Binder design against the DUF4262 domain-containing protein from Deinococcus

Target sequence: MAPPLHPSLQKVLANVEQFGWHVVMVPADAEGPGFAYTIGLTATYGHPELLIFGLPLPTMHAVLNVAGKLVRDGQRFQVGTRSDAILEGAEVLFGTIRDLYQDEYLGQAQRFSGQRRVAALQLIWPNRAGQFPGLETPVDPDIQPLLDR

Starting binder sequence: EIIVRSDNQKLSLVNRGGRMKVRLFEWGPYDLEDFPRFLKALKKAAERDPELREVFPGFDFDDPDYYFPRRRRRR

The two are predicted to dock like this:
């Protein structure tokens, strides 16, 4: 009998099997803003994982689940996609996650897949005026860093 | 519209044509210390509202380790 998996990994496996994906949430701390990401969109639907920064944990969880249900229903997102299907009254933008960020932000997804490199997109949300960091406004790394740079 | 609220945290969801969307910018500052009370409020709301429950499938409201991997683990 193999030793049991770490409890968090066991829950990830159960969620991916039962619901298609799992959401990891990491609170903000002295090293950076809070963030969340999916595990299982790749295994279940052949879609990159999704990662988001800088909102309250339950809000980030809800955003990723809304996006995940769209993927489950056949929606595909890629770098450069803008979508009005996730937020009420605003679009989101999907951006590149450079490989150098894999270990820092996608560690549990790496453990789940057994691969150091995980296909993933950053879901980027706009300010109240609908403007995106790194396009219309400066990037605020204490809220929403961009992982394409 | 579904609103789940604790002292300093608020989740706002809107049903558009049978799909839930998230409404931003209708909450106060994030407060990690309030998070356990928020989870309790969310659990109660999800027990009463199937549309909200569908937003959080398989979510374990009673297992805080599920929410709080330490940042060192992601490194």
């Amino acid at each position: 009998m193999a030793p049991p998996l770490h409890p968090s990994l066991q829950k990830v496996l159960a969620n991916v099997e039962q619901f298609g994906w799992h959401v990891v949430m990491v609170p903000a701390d002295a090293e950076g803003p809070g963030f969340a990401y999916t595990i299982g969109l790749t295994a279940t639907y052949g879609h990159p994982e999704l990662l988001i920064f800088g909102l309250p944990l339950p809000t980030m969880h809800a955003v990723l689940n809304v996006a995940g249900k769209l993927v489950r229903d056949g929606q595909r997102f890629q770098v450069g996609t803008r979508s009005d299907a996730i937020l009420e009254g605003a679009e989101v933008l999907f951006g590149t996650i450079r490989d150098l960020y894999q270990d820092e932000y996608l560690g549990q997804a790496q453990r789940f897949s057994g691969q150091r490199r995980v296909a993933a997109l950053q879901l980027i949300w706009p300010n109240r005026a609908g403007q995106f960091p790194g396009l219309e406004t400066p990037v605020d790394p204490d809220i929403q860093p961009l992982l394409d740079r | 519209e579904i609103i789940v609220r604790s002292d300093n945290q608020k989740l706002s969801l809107v049903n558009r044509g049978g799909r839930m969307k998230v409404r931003l910018f209708e909450w106060g500052p994030y407060d990690l210390e309030d998070f356990p009370r928020f989870l309790k409020a969310l659990k109660k709301a999800a027990e009463r509202d199937p549309e909200l429950r569908e937003v959080f499938p398989g979510f374990d409201f009673d297992d805080p380790d599920y929410y709080f991997p330490r940042r060192r683990r992601r490194r």

The structures and binding effects described here may be plausible, but all are computed predictions, not measurements.

1. In two binder loops, Gln9 grazes the target's Pro58 and Phe25 rests against its Trp125, Asn127 and Arg128. What do Gln9→Gly and Phe25→Leu do? They bring a predicted loss, so the starting design stays. Neither new residue holds a contact, and the binder repositions. Losing the aromatic packing may contribute, as may glycine's flexibility.

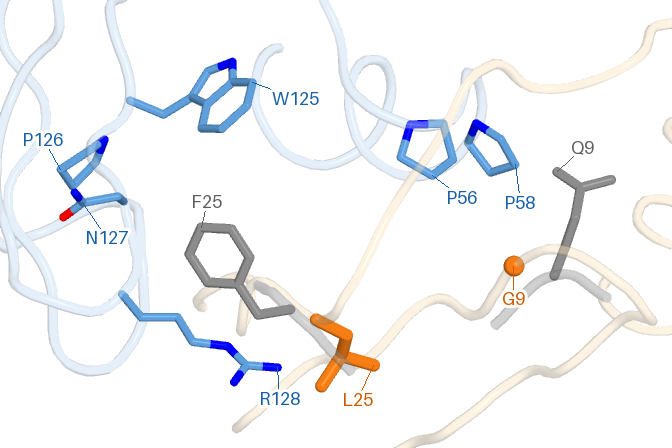
Phe25→Leu and Gln9→Gly with target Pro58, Trp125 and Arg128, showing old side chains in gray, new ones in orange and target residues in blue. Each close-up shows one of several predicted models, with close polar atoms joined by dashes; the text goes by what most predictions agree on, which may be fewer bonds.

2. Binder strand residue Lys21 lies along target residues 84–88, while loop residues Trp27 and Pro57 touch the target's Leu55/Pro56 and Phe19, respectively. How does a design with Lys21→Arg, Trp27→Ile and Pro57→Gln fare? It is expected to enhance affinity and becomes the best design so far. Arg21 keeps lysine's contacts, and Ile27 meets target Trp125. Gln57 adds target Trp21 and a backbone hydrogen bond to target Asn65. Removing proline frees a backbone NH, which may help, though no replacement is tested alone.

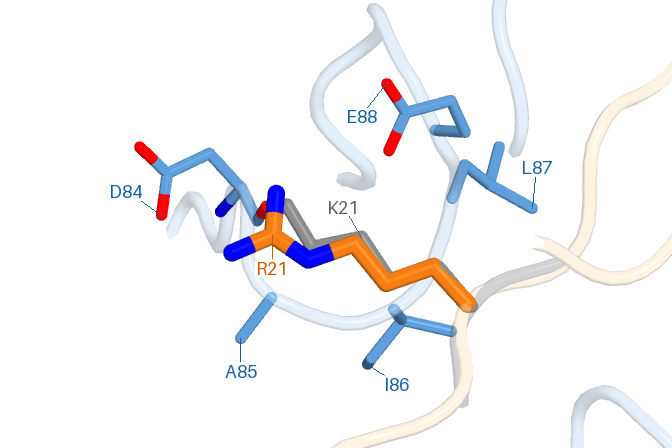
Lys21→Arg beside target Asp84, Ala85, Ile86, Leu87 and Glu88.

3. In the binder's loops, Leu24 nestles against target Leu55, Leu87 and Trp125, and Phe68 brushes target Pro27. Do Leu24→Ile and Phe68→Trp matter? Predicted affinity is about the same, and neither is kept. Ile24 loses Trp125 while Trp68 leans more fully on Pro27, so small effects may cancel.

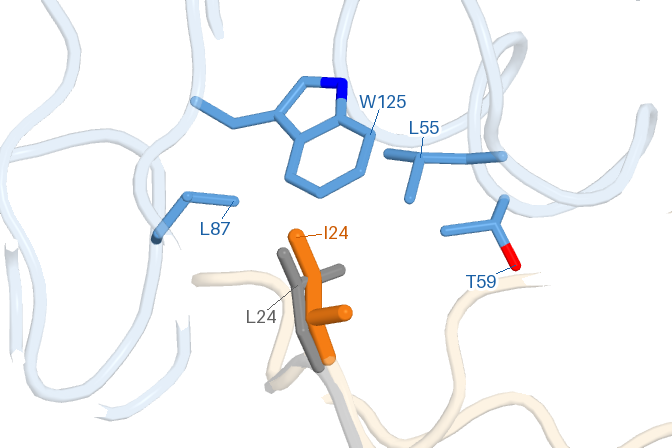
Leu24→Ile with target Leu55, Leu87 and Trp125.

4. Binder loop residue Glu26 only skims target Arg128, and nearby Tyr30 lies against target Leu57. What follows from Glu26→His and Tyr30→Trp? The model sees no real change, and both are dropped. His26 makes no lasting contact and Trp30 still meets Leu57, so the larger ring apparently adds little.

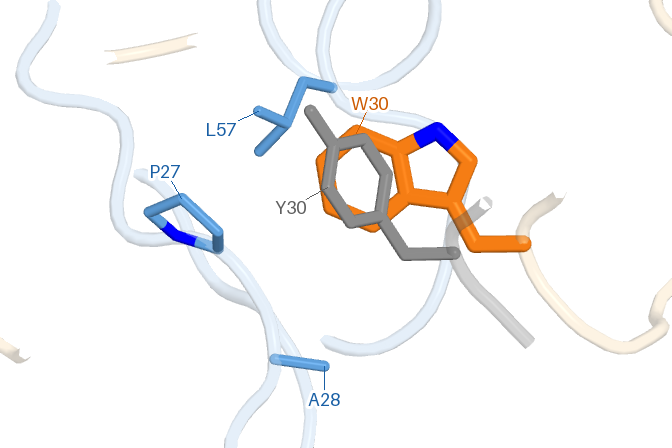
Tyr30→Trp near target Pro27, Ala28 and Leu57.

5. The binder's Gly28 sits in a loop without a stable target contact, while Phe56, in its second helix, touches target Pro58 and Ala62. What about Gly28→Pro with Phe56→Met? This design is more likely to bind, by the model, and both replacements are carried forward. Met56 keeps the same partners, Pro28 has none yet, and binder Gln57 gains a backbone hydrogen bond to target His61. Flexible methionine may fit the target helix more closely, or proline may steady its loop.

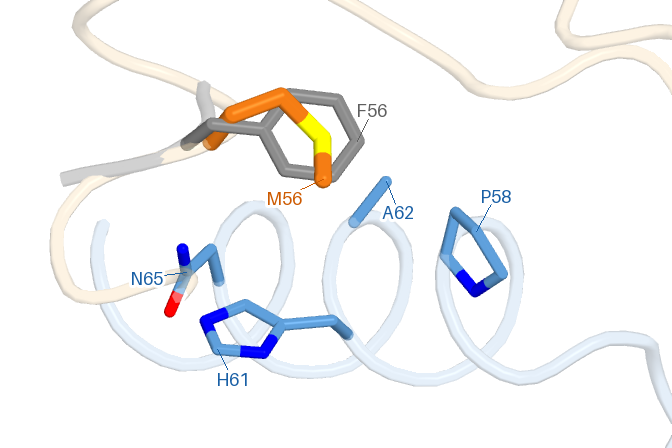
Phe56→Met with target Pro58, His61, Ala62 and Asn65.

6. Binder strand residue Arg23 lies against target Glu88, and binder Gln57 touches target Phe19 while its backbone bonds to His61 and Asn65. How do Arg23→Asn and Gln57→Tyr compare? The pair is expected to reduce affinity and is set aside. Tyr57 keeps those bonds and adds packing with target Trp21 and Asn65, but Asn23 hardly reaches Glu88. Removing a positive charge beside that acid may outweigh the extra packing.

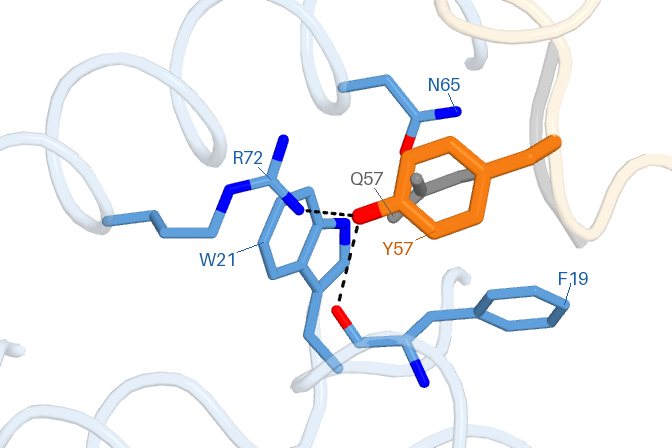
Gln57→Tyr among target Phe19, Trp21, Asn65 and Arg72.

7. Neither Pro36, in the binder's first helix, nor Asp49, in a loop, has a regular target partner. What happens with Pro36→Arg and Asp49→Asn? The result is a predicted gain and a new best design so far. Both positions remain off the interface, although binder Tyr67 takes over from Tyr66 against target Met25 and Leu57. Direct contacts do not explain the gain, which might reflect a steadier helix or added positive charge.

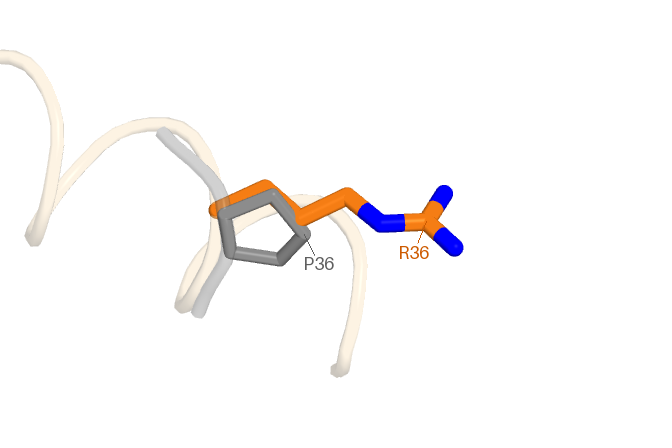
Pro36→Arg, with no target residue close enough to be drawn.

8. In the binder's loops, Leu24 touches target Leu55, Leu87 and Trp125, Ile27 grazes target Gly54, and Phe59 meets target Met25, Pro58 and His61. What do Leu24→Trp, Ile27→Ser and Phe59→Met achieve? Predicted binding is essentially unchanged, so none is retained. Trp24 adds target Ala90 and a hydrogen bond to the backbone of Pro126, and Ser27 pairs backbones with Gly54. However, Met59 loses Pro58, and binder Glu26 loses a salt bridge to target Arg128, perhaps offsetting these additions.

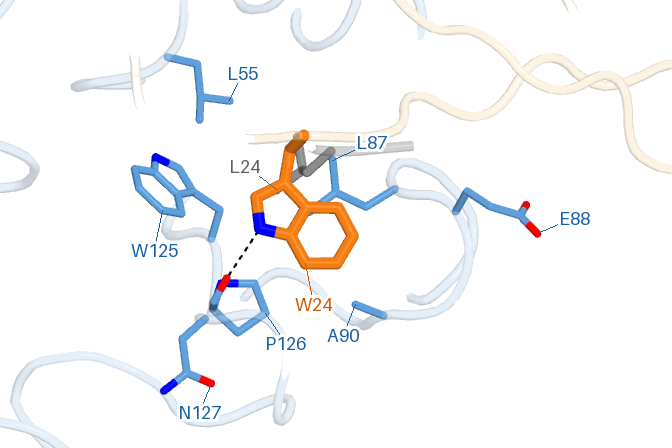
Leu24→Trp with target Leu55, Leu87, Ala90, Trp125 and Pro126.

9. On the binder's third strand, Arg19 lightly touches target Leu70 and Ala85, and Met20 target Val66 and Ala85. Do Arg19→Asn and Met20→Leu make a difference? They make little, by the model, and are left behind. Asn19 hydrogen-bonds to target Lys69, while Leu20 stays marginal. Both positions seem peripheral in this design.

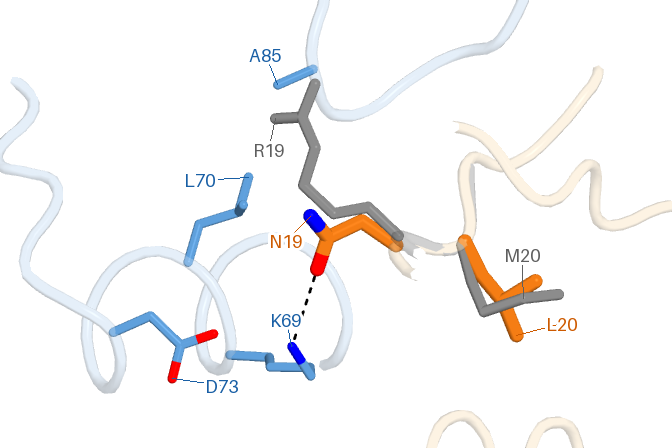
Arg19→Asn and Met20→Leu near target Lys69, Leu70, Asp73 and Ala85.

10. Binder Arg21 runs along target residues 85–88, bonding to Asp84's backbone and forming a salt bridge with Glu88. Helical Val55 touches target Ala62 and Val66. What comes of Arg21→Leu and Val55→Ala? Expected affinity stays level, and the best design so far stands. Leu21 keeps the packing without the polar bonds, and Ala55 keeps only the backbone bond to target Asn65. The lost interactions appear dispensable here.

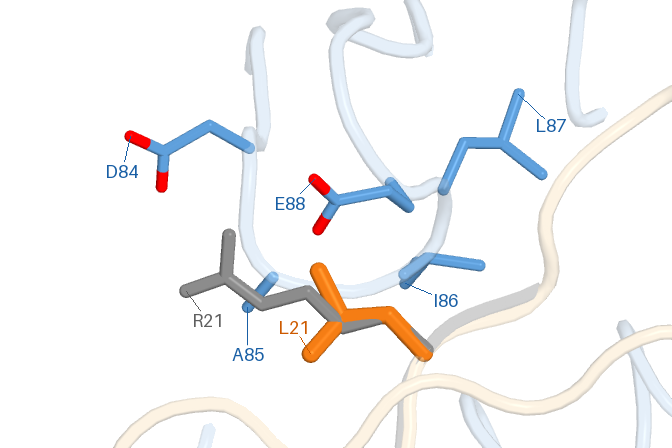
Arg21→Leu along target Asp84, Ala85, Ile86, Leu87 and Glu88.

11. Binder strand residue Arg16 forms a salt bridge with target Glu88. Binder Val22 sits against target Ala62 and Val63 and pairs its backbone with Ile86 and Glu88. What is the effect of Arg16→Glu and Val22→Lys? There is a large predicted loss, and both are rejected. The binder can no longer be placed reliably, so new contacts are unknown. Glu16 probably repels Glu88, and Lys22 would push a charge into a nonpolar site; either could be responsible.

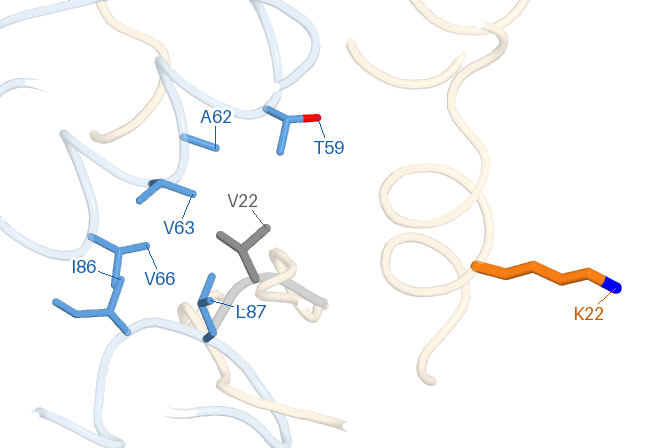
Val22→Lys, laid onto the earlier design's pose, with target Ala62, Val63, Ile86 and Leu87.

12. Binder Phe25 now has no consistent partner, Phe38 in the first helix rests on target Pro58, and Gln57 meets target Phe19, His61 and Asn65. How do Phe25→Ser, Phe38→Val and Gln57→Asp fare? The design is far less likely to bind, by the model, and is discarded. Ser25 remains unengaged, Val38 scarcely reaches Pro58, and the binder moves. Asp57 gains a salt bridge to target Lys69 but loses the His61 bond. Weaker packing around Pro58 is a plausible cause.

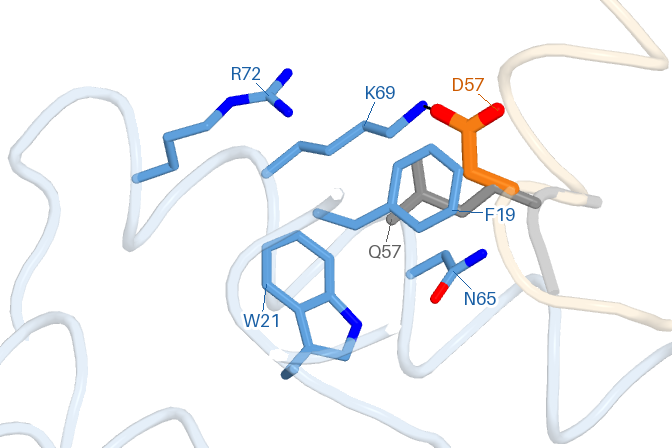
Gln57→Asp with target Phe19, Trp21, Asn65 and Lys69.

13. Binder Phe25 is still free of stable contacts, and loop residue Tyr66 only brushes target Met25 and Pro27. What do Phe25→Glu and Tyr66→Thr bring? They give a predicted gain and are carried forward. Glu25 finds no partner and Thr66 just grazes Pro27, so contacts offer no explanation. Polar side chains may suit these positions now that the rings do little at the interface.

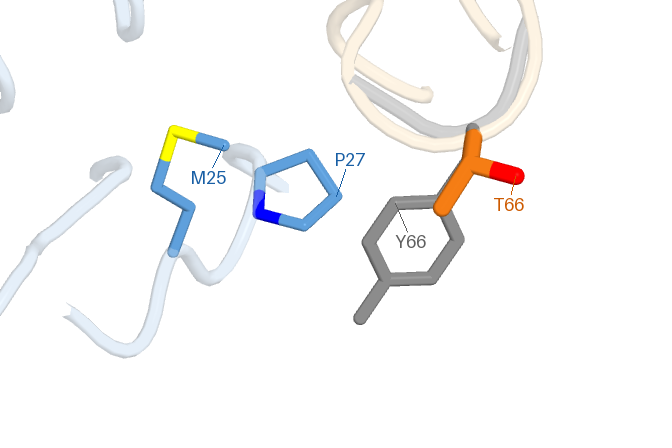
Tyr66→Thr near target Met25 and Pro27.

14. Binder Gln9 skims target Pro56, while Gln57 retains its contacts with target Phe19, His61 and Asn65. What about Gln9→Val and Gln57→Ser? They are expected to reduce affinity and are not adopted. Val9 makes no lasting contact, Ser57 loses the His61 bond, and binder Arg70 loses its backbone pairing with target Ala28. Serine may support the local backbone less well, though Val9 could share the blame.

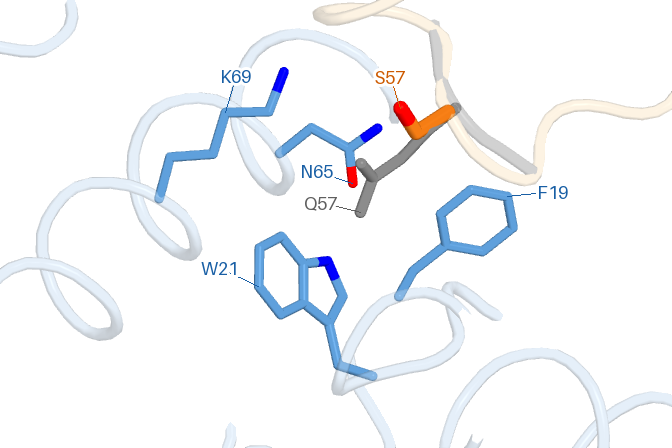
Gln57→Ser with target Phe19, Trp21, Asn65 and Lys69.

15. Next to binder Gln57 and its bonds to target His61 and Asn65, Gly58 grazes target Phe19 and His61; further along, Thr66 brushes target Pro27. What results from Gln57→Glu, Gly58→Leu and Thr66→Val? The predicted loss is large, and none is kept. Leu58 contacts target Asn15, Phe19 and Trp21, and Val66 reaches target Met25, but Glu57 loses both backbone bonds as the binder shifts. A bulky residue in glycine's place may distort this loop.

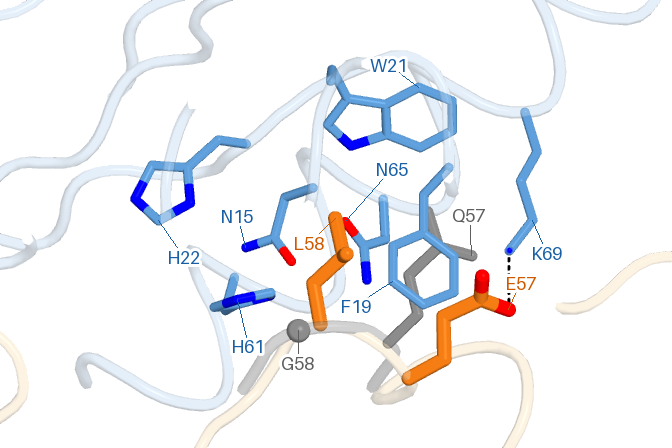
Gln57→Glu and Gly58→Leu with target Asn15, Phe19, Trp21, His61 and Asn65.

16. Binder Arg19 now touches target Leu70 and forms a salt bridge with Asp73, Glu26 forms one with target Arg128, and Phe38 covers target Pro58. How do Arg19→Gln, Glu26→Asp and Phe38→Arg compare? They are expected to reduce affinity sharply and are dropped. Gln19 loses its bridge, Asp26 keeps its own, and Arg38 still meets Pro58 in an altered binding position. Because an earlier design tolerates losing Arg19, the likelier culprit is a charge at the nonpolar position 38.

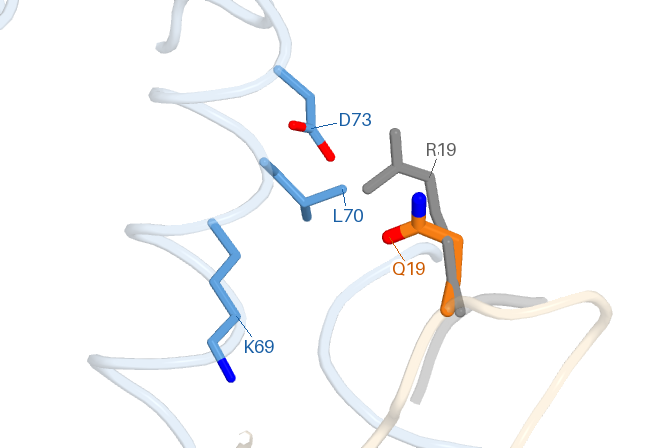
Arg19→Gln near target Lys69, Leu70 and Asp73.

17. Binder Gln57 touches target Phe19 and bonds to His61 and Asn65, while Phe59 lies against target Met25, Pro58 and His61. What do Gln57→Tyr and Phe59→Asn do? The design is much less likely to bind, by the model, so both are rejected. The binder settles differently, Tyr57 loses the backbone bonds, and Asn59 makes only glancing contacts. Tyr57 keeps those bonds in design 6, which points toward the loss of hydrophobic bulk at 59.

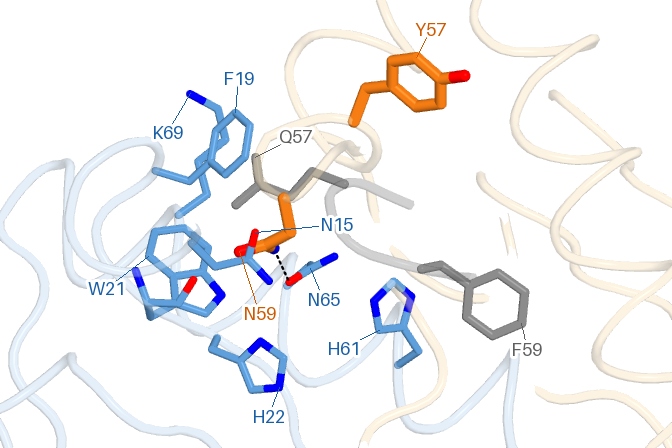
Gln57→Tyr and Phe59→Asn with target Phe19, His22, His61 and Asn65.

Design 13 is the best overall, with a confidently modelled interface and a large predicted gain over the start. It carries Lys21→Arg, Phe25→Glu, Trp27→Ile, Gly28→Pro, Pro36→Arg, Asp49→Asn, Phe56→Met, Pro57→Gln and Tyr66→Thr.

Final binder sequence: EIIVRSDNQKLSLVNRGGRMRVRLEEIPPYDLEDFRRFLKALKKAAERNPELREVMQGFDFDDPDTYFPRRRRRR

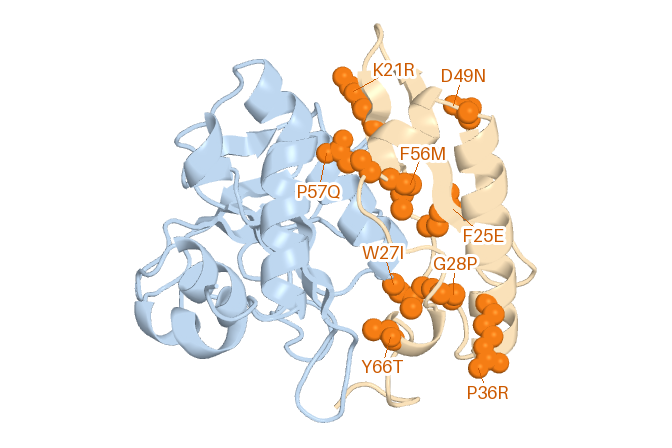
The whole final complex, with the target pale blue, the binder pale orange and the side chains that differ from the start as orange spheres.

The predictions favor a binder that pairs a strand with the target's Ile86 and Glu88 and covers the helix bearing Pro58, His61 and Ala62 with nonpolar side chains. On the binder, that means a compact hydrophobic residue at 22, phenylalanine at 38, and methionine at 56. Position 59 appears to need phenylalanine or methionine, while 24 accepts leucine, isoleucine or tryptophan against the target's Leu55 and Leu87. The predictions also favor arginines at 16 and 23, beside target Glu88, and Gln57 followed by Gly58, with backbone bonds to target His61 and Asn65. Positions 19, 21, 30 and 55 seem more forgiving, and polar residues suit 25 and 66 in the final arrangement.

Since every design combines replacements, the cautions are inferences: avoid charges at binder positions 22 and 38, an acid at 16, small side chains at 38 and 59, and bulk at 58. Extra contacts alone do not ensure a predicted gain, especially when they come at the expense of existing packing and backbone bonds.